# Designing a nanobody against a bacterial DUF4430 domain-containing protein

Target sequence: MKVAITPGFSELFIVVNPTGKITREGLLTINMPWLYAPWPDARETGVIETEVEGDTPRALLAALAEAYKHAGVDFEPISPKTNDMDEDYDVWINDKNYVAIPDGINTRLKDGDRVKVKILWRWDG

Starting nanobody, with residues numbered sequentially: QVQLQESGGGLVQPGGSLRLSCAASGSISSLFGMGWYRQVPGKERELVATIFPGGIRTFADSARGRFTISRGNAKNTVYLQMNNLKPEDTAVYYCWSGKYPDEDDGTWGQGTQVTVSS

Co-folded model of the target and the binder:
Amino acid sequence: MKVAITPGFSELFIVVNPTGKITREGLLTINMPWLYAPWPDARETGVIETEVEGDTPRALLAALAEAYKHAGVDFEPISPKTNDMDEDYDVWINDKNYVAIPDGINTRLKDGDRVKVKILWRWDG
Amino acid sequence: QVQLQESGGGLVQPGGSLRLSCAASGSISSLFGMGWYRQVPGKERELVATIFPGGIRTFADSARGRFTISRGNAKNTVYLQMNNLKPEDTAVYYCWSGKYPDEDDGTWGQGTQVTVSS
């Protein structure tokens, strides 16, 4: 599947097989040097465009993890210990939390589906 | 404002280990990452390791497999565990932090000397 990824504050917004051009809208500044490491040209547009194998959020996240690993970034949203979402991550599919979806992150994605990956911030005391 | 307090540098023999600590205080609610850079006199400051929300970590090639970076439980503290140290690891090590949404961001620690020599 083709994906267009745009960053937000502690979030990734992903559109599956987009039918139109995806652009980074707004003035959000992402100072996360890891974000574009596998796709350095995407810094100019603010939009990561890539193709991944599979048709589920699980397959999407696994493919991203491999791309990041190849670029020297340890990104593991799926815990190898539990084979489920790491406690620091959450996922919405078309604005519905994955825990409320019968197949969760194994649900089959359709063209134009929106996947939001939220990275929970835990540096405050 | 964010303040960084470093500790743990020193002199160690080749093959030895050191653990660097960096504690962040002040306006820490907007931190998006912390980590370590190092500088050898006459060279540019280089990345060693960084850690971000979600446990996302980056490493220089020279550090991968020998160094680990971790978050402390309750102290807004980041540790750099350096194992199998080599003479080329000799440098001043700087803690770094960044905050969102500031593009010209970053707070640097004072630096701590790590010397690997017999």
């Amino acid at each position: 599947m083709k994906v267009a990824i745009t960053p937000g504050f502690s979030e990734l917004f992903i559109v599956v097989n987009p039918t139109g051009k995806i652009t980074r809208e707004g003035l959000l500044t992402i100072n996360m040097p890891w974000l574009y490491a596998p796709w350095p040209d995407a810094r100019e547009t603010g939009v990561i465009e890539t193709e991944v194998e599979g048709d589920t959020p699980r397959a999407l996240l696994a493919a991203l993890a491999e791309a990041y690993k190849h670029a020297g970034v340890d990104f593991e949203p799926i815990s190898p210990k539990t084979n489920d979402m790491d406690e620091d991550y959450d996922v919405w599919i078309n604005d519905k939390n994955y825990v409320a979806i019968p197949d969760g992150i194994n649900t089959r994605l359709k063209d134009g589906d929106r996947v939001k990956v939220k990275i929970l911030w835990r540096w405050d005391g | 404002q964010v303040q960084l307090q470093e500790s743990g540098g020193g002199l160690v023999q080749p093959g030895g280990s050191l653990r660097l600590s960096c504690a962040a205080s002040g306006s820490i609610s907007s931190l998006f990452g912390m980590g370590w850079y190092r500088q050898v006199p006459g060279k540019e400051r280089e990345l060693v390791a960084t850690i971000f929300p979600g446990g996302i970590r980056t490493f220089a090639d020279s550090a991968r497999g020998r160094f680990t970076i971790s978050r402390g439980n309750a102290k807004n503290t980041v540790y750099l565990q350096m194992n199998n140290l080599k003479p080329e690891d000799t440098a001043v090590y700087y803690c770094w932090s960044g905050k969102y949404p500031d593009e010209d961001d970053g707070t640097w620690g004072q630096g701590t000397q790590v010397t690997v020599s017999s």

Nothing was tested in the laboratory: all structures and effects on binding are computed predictions.

## CDR2 and the neighbouring loops

The first variant carried T58Y in CDR2, where the binder's Thr58 packed against the target's Val73. It was likely a better binder than the starting design and became the reference, the best design so far. Tyr58 kept that contact and also reached the target's Pro33, Trp34, Ala37 and Gly72, while binder Leu47 joined in against Pro33. The ring probably covered a largely nonpolar patch that threonine was too short to span.

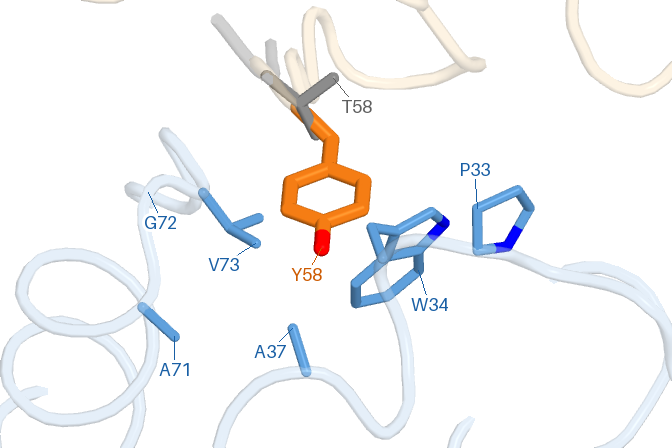
T58Y near target Pro33, Trp34, Ala37 and Val73, with the old side chain gray, the new one orange and the target's residues blue. These views use one predicted model apiece and draw its polar contacts as dashes; the description keeps to bonds found in a majority of the models.

The next variant combined F32R, I51P and Y100F. In CDR1, Phe32 packed against target Phe9, Asn31 and Met32; in CDR2, Ile51 grazed target Trp123; and in CDR3, Tyr100 lay against target Phe9 and Ile30. Predicted binding came out far weaker than for the reference, with no reliable placement of the binder. A charge among nonpolar residues or a proline-constrained backbone could have been responsible, but the mutations were not separated.

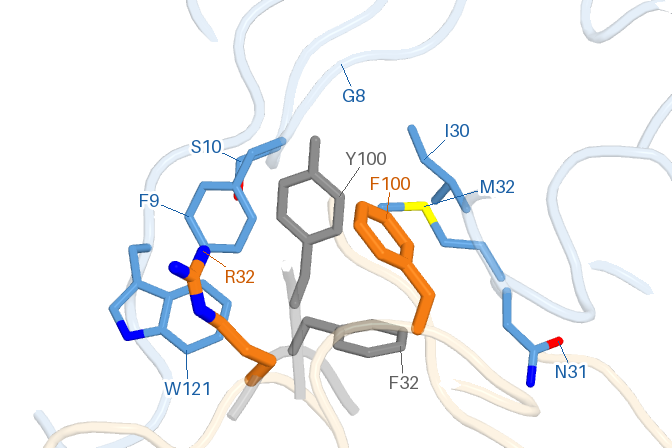
Y100F and F32R laid onto the earlier design's pose, near target Phe9, Ile30, Asn31 and Met32.

D104Y replaced a CDR3 aspartate that only brushed target Asn31. Interaction with the target was predicted to be strongly disfavoured, and no dependable complex emerged. So faint an original contact did not explain the result.

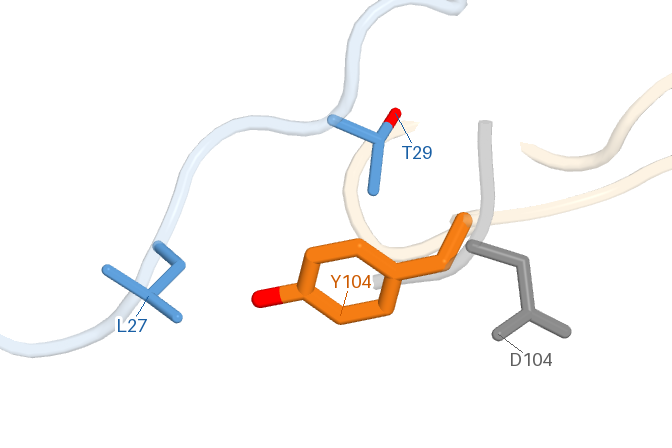
D104Y with target Leu27 and Thr29.

G54W altered a CDR2 glycine whose backbone hydrogen-bonded to target Tyr89. This variant was likely a much poorer binder than the reference, and its binding position was uncertain. Glycine permits close approach and unusual backbone angles, either of which tryptophan may have prevented.

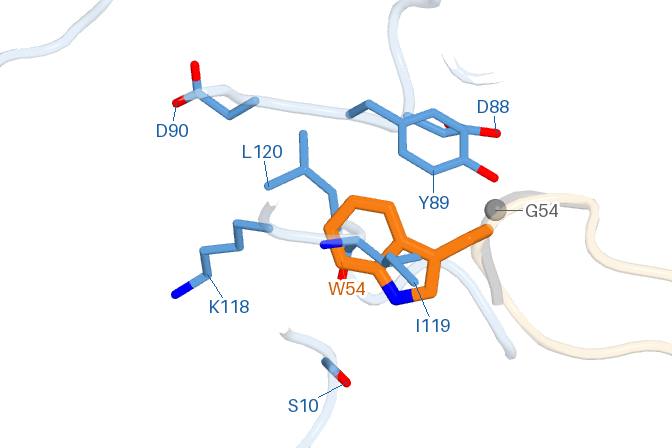
G54W laid onto the earlier design's pose, near target Asp88, Tyr89, Asp90 and Ile119.

G33S added a small side chain in CDR1, where Gly33 lightly touched target Trp123. Computed binding was again far weaker, without a trustworthy pose. The position may have lacked room even for serine, although the contacts could not establish this.

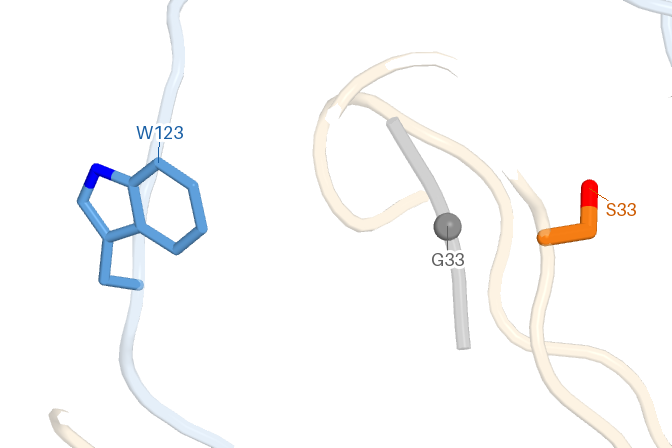
G33S beside target Trp123.

## CDR3 and the target's Asn31

G98Q changed a CDR3 glycine that had no persistent contact with the target. Interaction was predicted to be strongly favoured, and this variant, carrying Tyr58 and Gln98, became the reference. Gln98 hydrogen-bonded to the backbone of target Asn31. In the binder's framework, Arg64 gained a hydrogen bond to the backbone of target Lys69, and the backbones of Gly72 and Ala74 bonded to target Trp123. Glutamine's long, neutral amide suits an exposed peptide group, and anchoring CDR3 there may have settled the whole nanobody against the target.

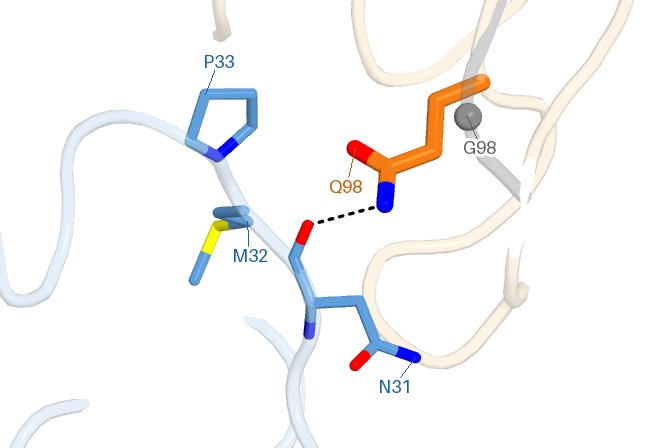
G98Q with target Asn31, Met32 and Pro33.

## CDR1 and CDR2 along the target surface

L31I exchanged isomers at the binder's Leu31, which grazed target Trp121 and Trp123. The variant was likely a poorer binder than the reference. Ile31 packed against Trp123 and binder Phe52 reached target Met32, but the framework's hydrogen bonds to Trp123 disappeared. Isoleucine branches next to the backbone and may have fitted the loop less well, despite the closer contact.

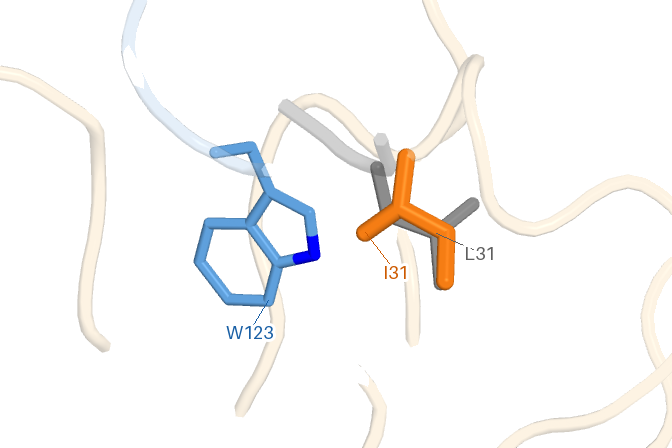
L31I beside target Trp123.

F59T shortened a CDR2 residue that formed a backbone-to-backbone hydrogen bond with target Gly72. Modelled binding came out far weaker than for the reference. Thr59 kept that bond and binder Leu31 packed against target Trp123, but the framework's hydrogen bonds to Trp123 were lost, and Arg64 switched from the backbone of target Lys69 to that of Ala71. The phenyl ring may have supported the binder's own shape, so a residue that binds through its backbone can still need its side chain.

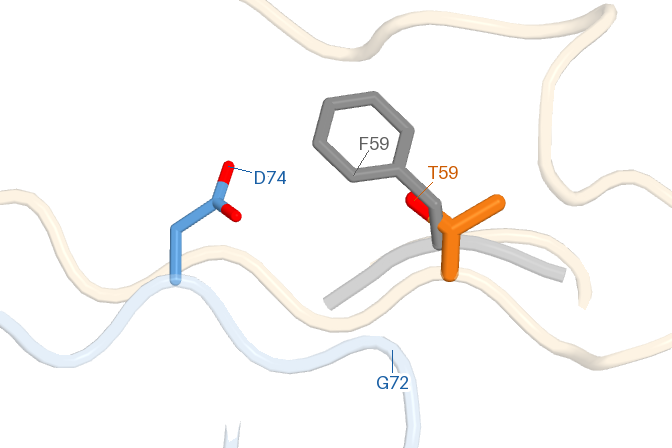
F59T with target Gly72 and Asp74.

S30G removed a CDR1 side chain that lay at the edge of target Trp121 and Trp123. Interaction was predicted to be disfavoured. Gly30 retained only a faint contact with Trp121, and binder Gly72 and Ala74 no longer bonded to Trp123. Glycine may have loosened the loop.

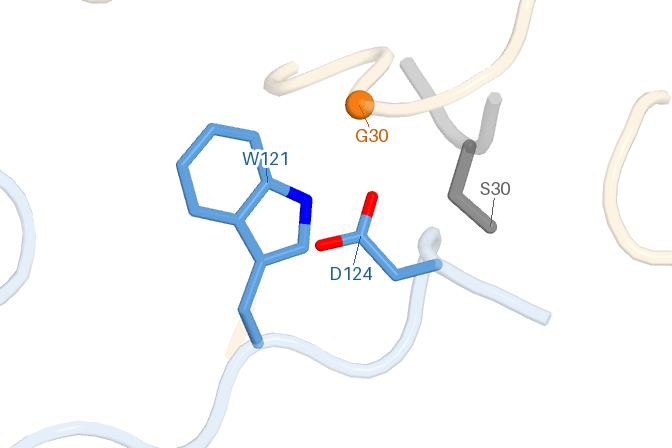
S30G near target Trp121 and Asp124, with the old binder laid onto the new pose.

P53F enlarged the CDR2 proline that rested on target Trp121. The result was likely a much poorer binder than the reference. Phe53 reached target Ser10, Trp121 and Trp123, and binder Arg64 bonded to the backbone of target His70. However, Gly54 lost its hydrogen bond to target Tyr89, and the framework lost its bonds to Trp123. The larger ring probably gained packing at the cost of the loop geometry that proline had held.

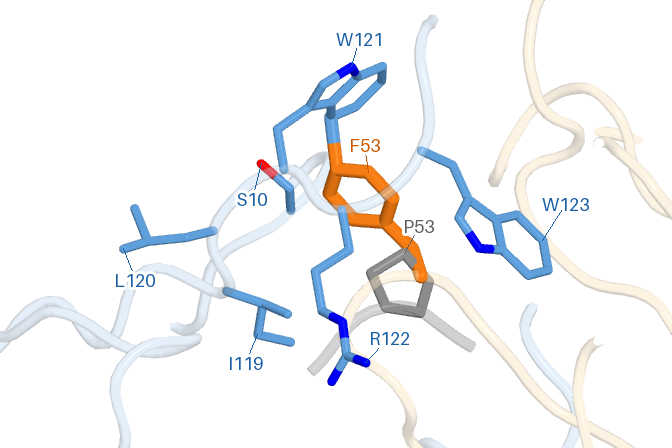
P53F among target Ser10, Trp121, Arg122 and Trp123.

## CDR1 and CDR3 around Met32 and Trp121

L31I, F32Y and D104Y were then introduced together. In the reference, Leu31 brushed target Trp121 and Trp123, Phe32 packed against target Met32 and Trp121, and Asp104 grazed target Asn31. Predicted binding came out weaker. Tyr32 kept the packing and added a hydrogen bond to target Trp34, Tyr104 made a backbone hydrogen bond to Asn31, and Ile31 packed on Trp123. The framework's bonds to Trp123 vanished as they had with L31I alone, which made that mutation a plausible cause.

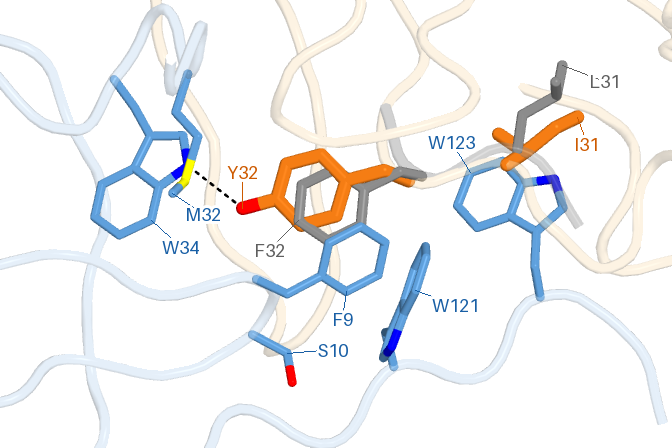
F32Y and L31I near target Met32, Trp34, Trp121 and Trp123.

Another variant joined F32Y to the CDR3 mutations W96M and P101T. Besides Phe32's contacts with target Met32 and Trp121, this put in play Trp96, packed on target Pro33, and Pro101, which packed on target Phe9 and Met32 and paired backbones with Asn31. Interaction was predicted to be disfavoured. Tyr32 hydrogen-bonded to target Trp34 and, through its backbone, to Trp123, but Met96 made no lasting contact and Thr101 merely skimmed target Thr29. Contacts elsewhere also shifted. The lost CDR3 packing probably outweighed the gains, though no mutation could be blamed individually.

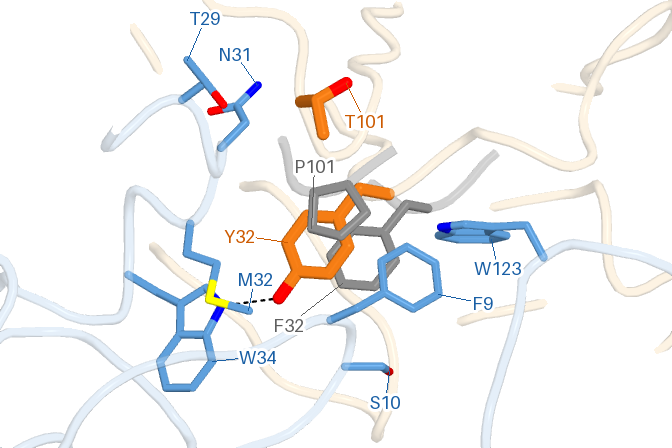
F32Y and P101T near target Phe9, Thr29, Asn31, Met32 and Trp34.

L31R put a charge in place of the leucine bordering target Trp121 and Trp123. This was likely a far poorer binder than the reference. Arg31 found no stable partner, binder Met34 and Arg71 lost their packing on Trp123, and Arg64 lost its bond to target Lys69. The long, charged side chain apparently disturbed the fit around the tryptophans.

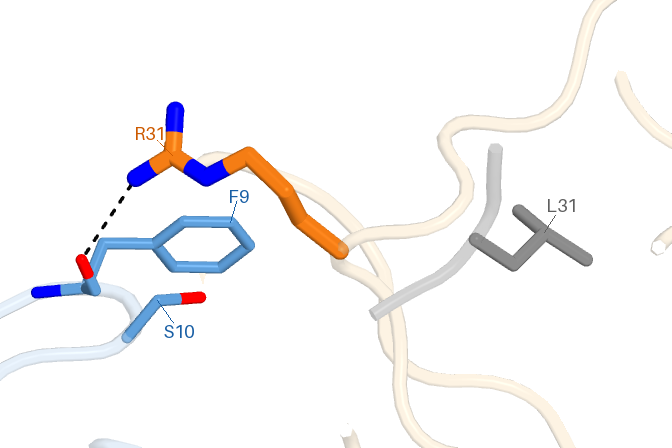
L31R near target Phe9 and Ser10, with the old binder laid onto the new pose.

F32K, F52Q and Q98R changed all three loops. Phe32 had packed on target Met32 and Trp121, Phe52 on target Pro33 and Trp34, and Gln98 had bonded to the backbone of target Asn31. Computed binding came out far weaker, and the binder could not be placed with confidence. Replacing aromatic rings with polar or charged groups probably suited this nonpolar surface badly, but the individual effects remained unknown.

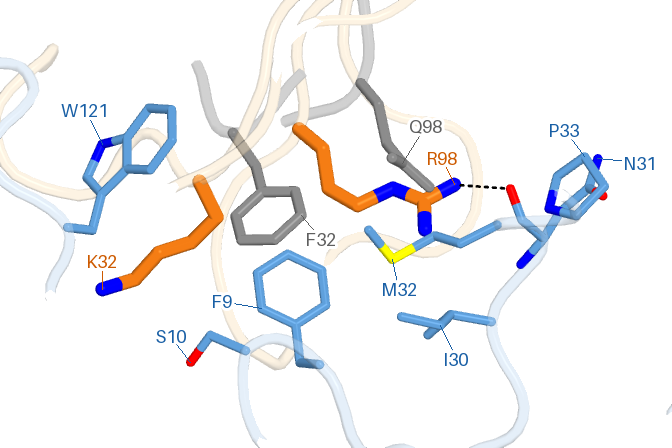
F32K and Q98R near target Phe9, Asn31, Met32, Pro33 and Trp121.

## The loops around Trp34 and Asn31

Y58T restored the original threonine where Tyr58 covered target Pro33, Trp34, Ala37, Gly72 and Val73. Interaction was predicted to be disfavoured. Thr58 touched only Val73, binder Arg57 stopped packing on target Asp74, and Arg64 lost its bond to target Lys69. The ring thus appeared to matter even with Gln98 present.

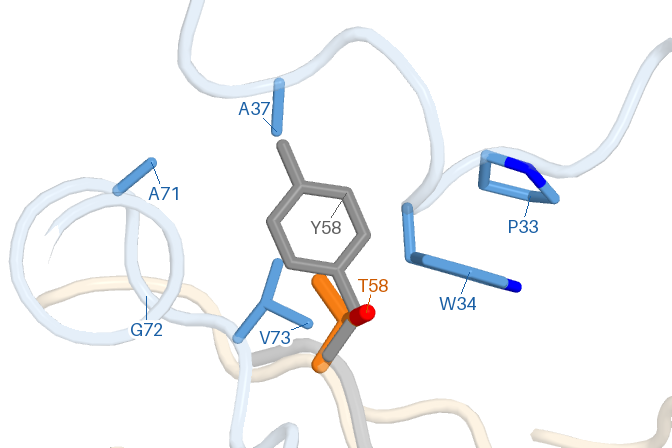
Y58T near target Pro33, Trp34, Ala37 and Val73.

F32Y and D104Y were next combined with G55S in CDR2. Phe32 lay on target Met32 and Trp121, while Asp104 and Gly55 lightly touched target Asn31 and Asp74, respectively. The variant was likely a better binder, and it became the reference with all three mutations. Tyr32 kept its packing and hydrogen-bonded to target Trp34, Tyr104 made a backbone hydrogen bond to Asn31, and Ser55 brushed target Asp74 and Asp88. Binder Tyr100 lost its packing on Trp121.

The added hydrogen bonds may have helped, but the credit belonged to the set. D104Y had fared very badly on its own before Gln98 was present, which suggested that its effect depended on the surrounding sequence.

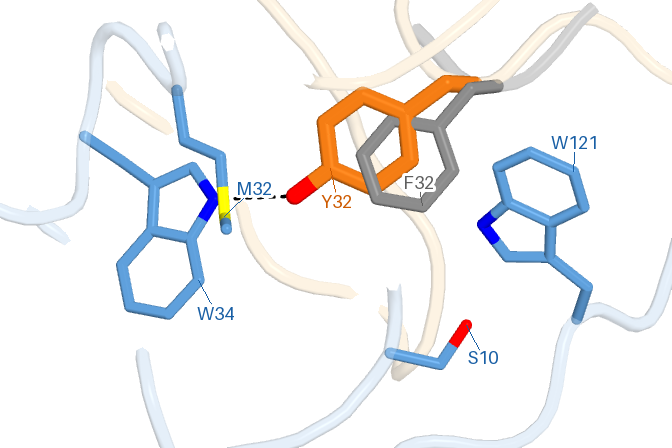
F32Y with target Ser10, Met32, Trp34 and Trp121.

L31I was applied to this new reference, in which Leu31 had no consistent target contact. Predicted binding came out weaker. Ile31 only grazed target Trp121 and Trp123, so the contacts offered no clear explanation. A preference for leucine in shaping CDR1 would fit all the variants at this position.

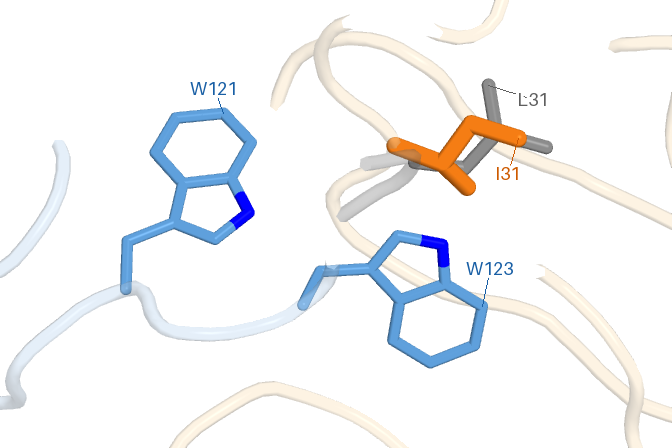
L31I beside target Trp121 and Trp123.

Y104M replaced the CDR3 tyrosine whose backbone bonded to target Asn31. Interaction was predicted to be essentially unaffected, and the reference kept Tyr104. Met104 made the same backbone hydrogen bond, suggesting that the aromatic ring contributed little.

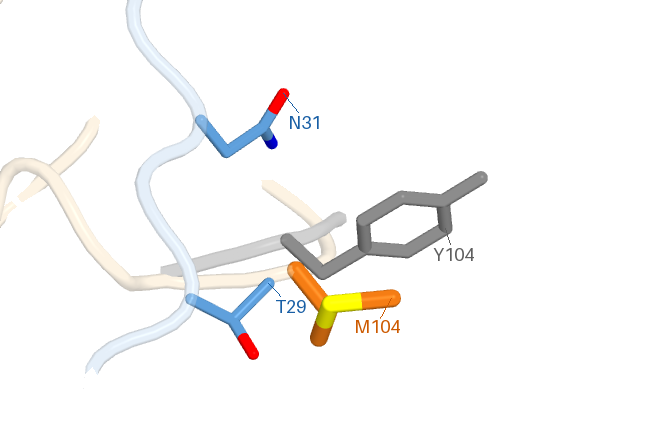
Y104M with target Thr29 and Asn31.

## What the target wants from a binder

The best design carried F32Y, G55S, T58Y, G98Q and D104Y. It had a confidently modelled interface and was predicted to bind far better than the starting nanobody.

Final sequence: QVQLQESGGGLVQPGGSLRLSCAASGSISSLYGMGWYRQVPGKERELVATIFPGSIRYFADSARGRFTISRGNAKNTVYLQMNNLKPEDTAVYYCWSQKYPDEYDGTWGQGTQVTVSS

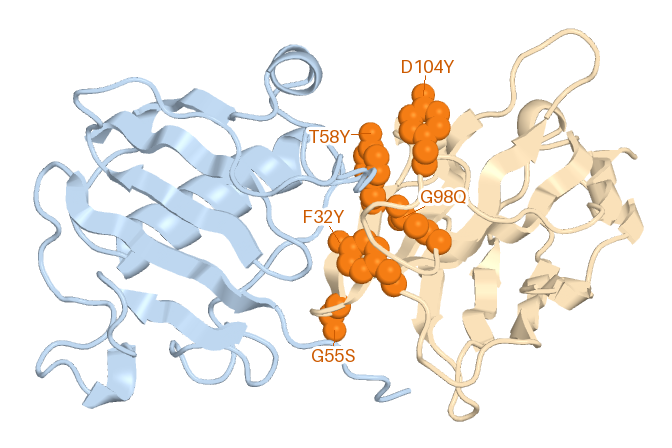
The whole final complex, with the target pale blue, the binder pale orange and the side chains that differ from the start as orange spheres.

The predictions favoured aromatic cover for the target's nonpolar stretch at Met32, Pro33 and Trp34. Tyrosine at binder position 58 had the clearest support, with Phe52, Trp96 and Tyr32 packing on the same stretch. They also favoured hydrogen bonds around target Asn31, made by a glutamine side chain at binder position 98 and by the backbones of Pro101, Glu103 and residue 104, where tyrosine and methionine served about equally.

On the remaining surface, binder Pro53 rested on target Trp121, while Met34 and framework residues Arg71, Gly72, Ala74, Lys75 and Val78 engaged target Trp123. The backbones of binder Gly54, Arg57 and Phe59 bonded to target Tyr89, Asp74 and Gly72, respectively.

The predictions favoured keeping binder Ser30, Leu31, Gly33, Pro53, Gly54 and Phe59, probably for their role in shape and fit. They argued against bulky rings at positions 53 and 54, arginine at 31 and, on the evidence of combined mutations only, positive charge at 32. Extra local packing was not favoured when it came with the loss of the framework's hydrogen bonds to Trp123.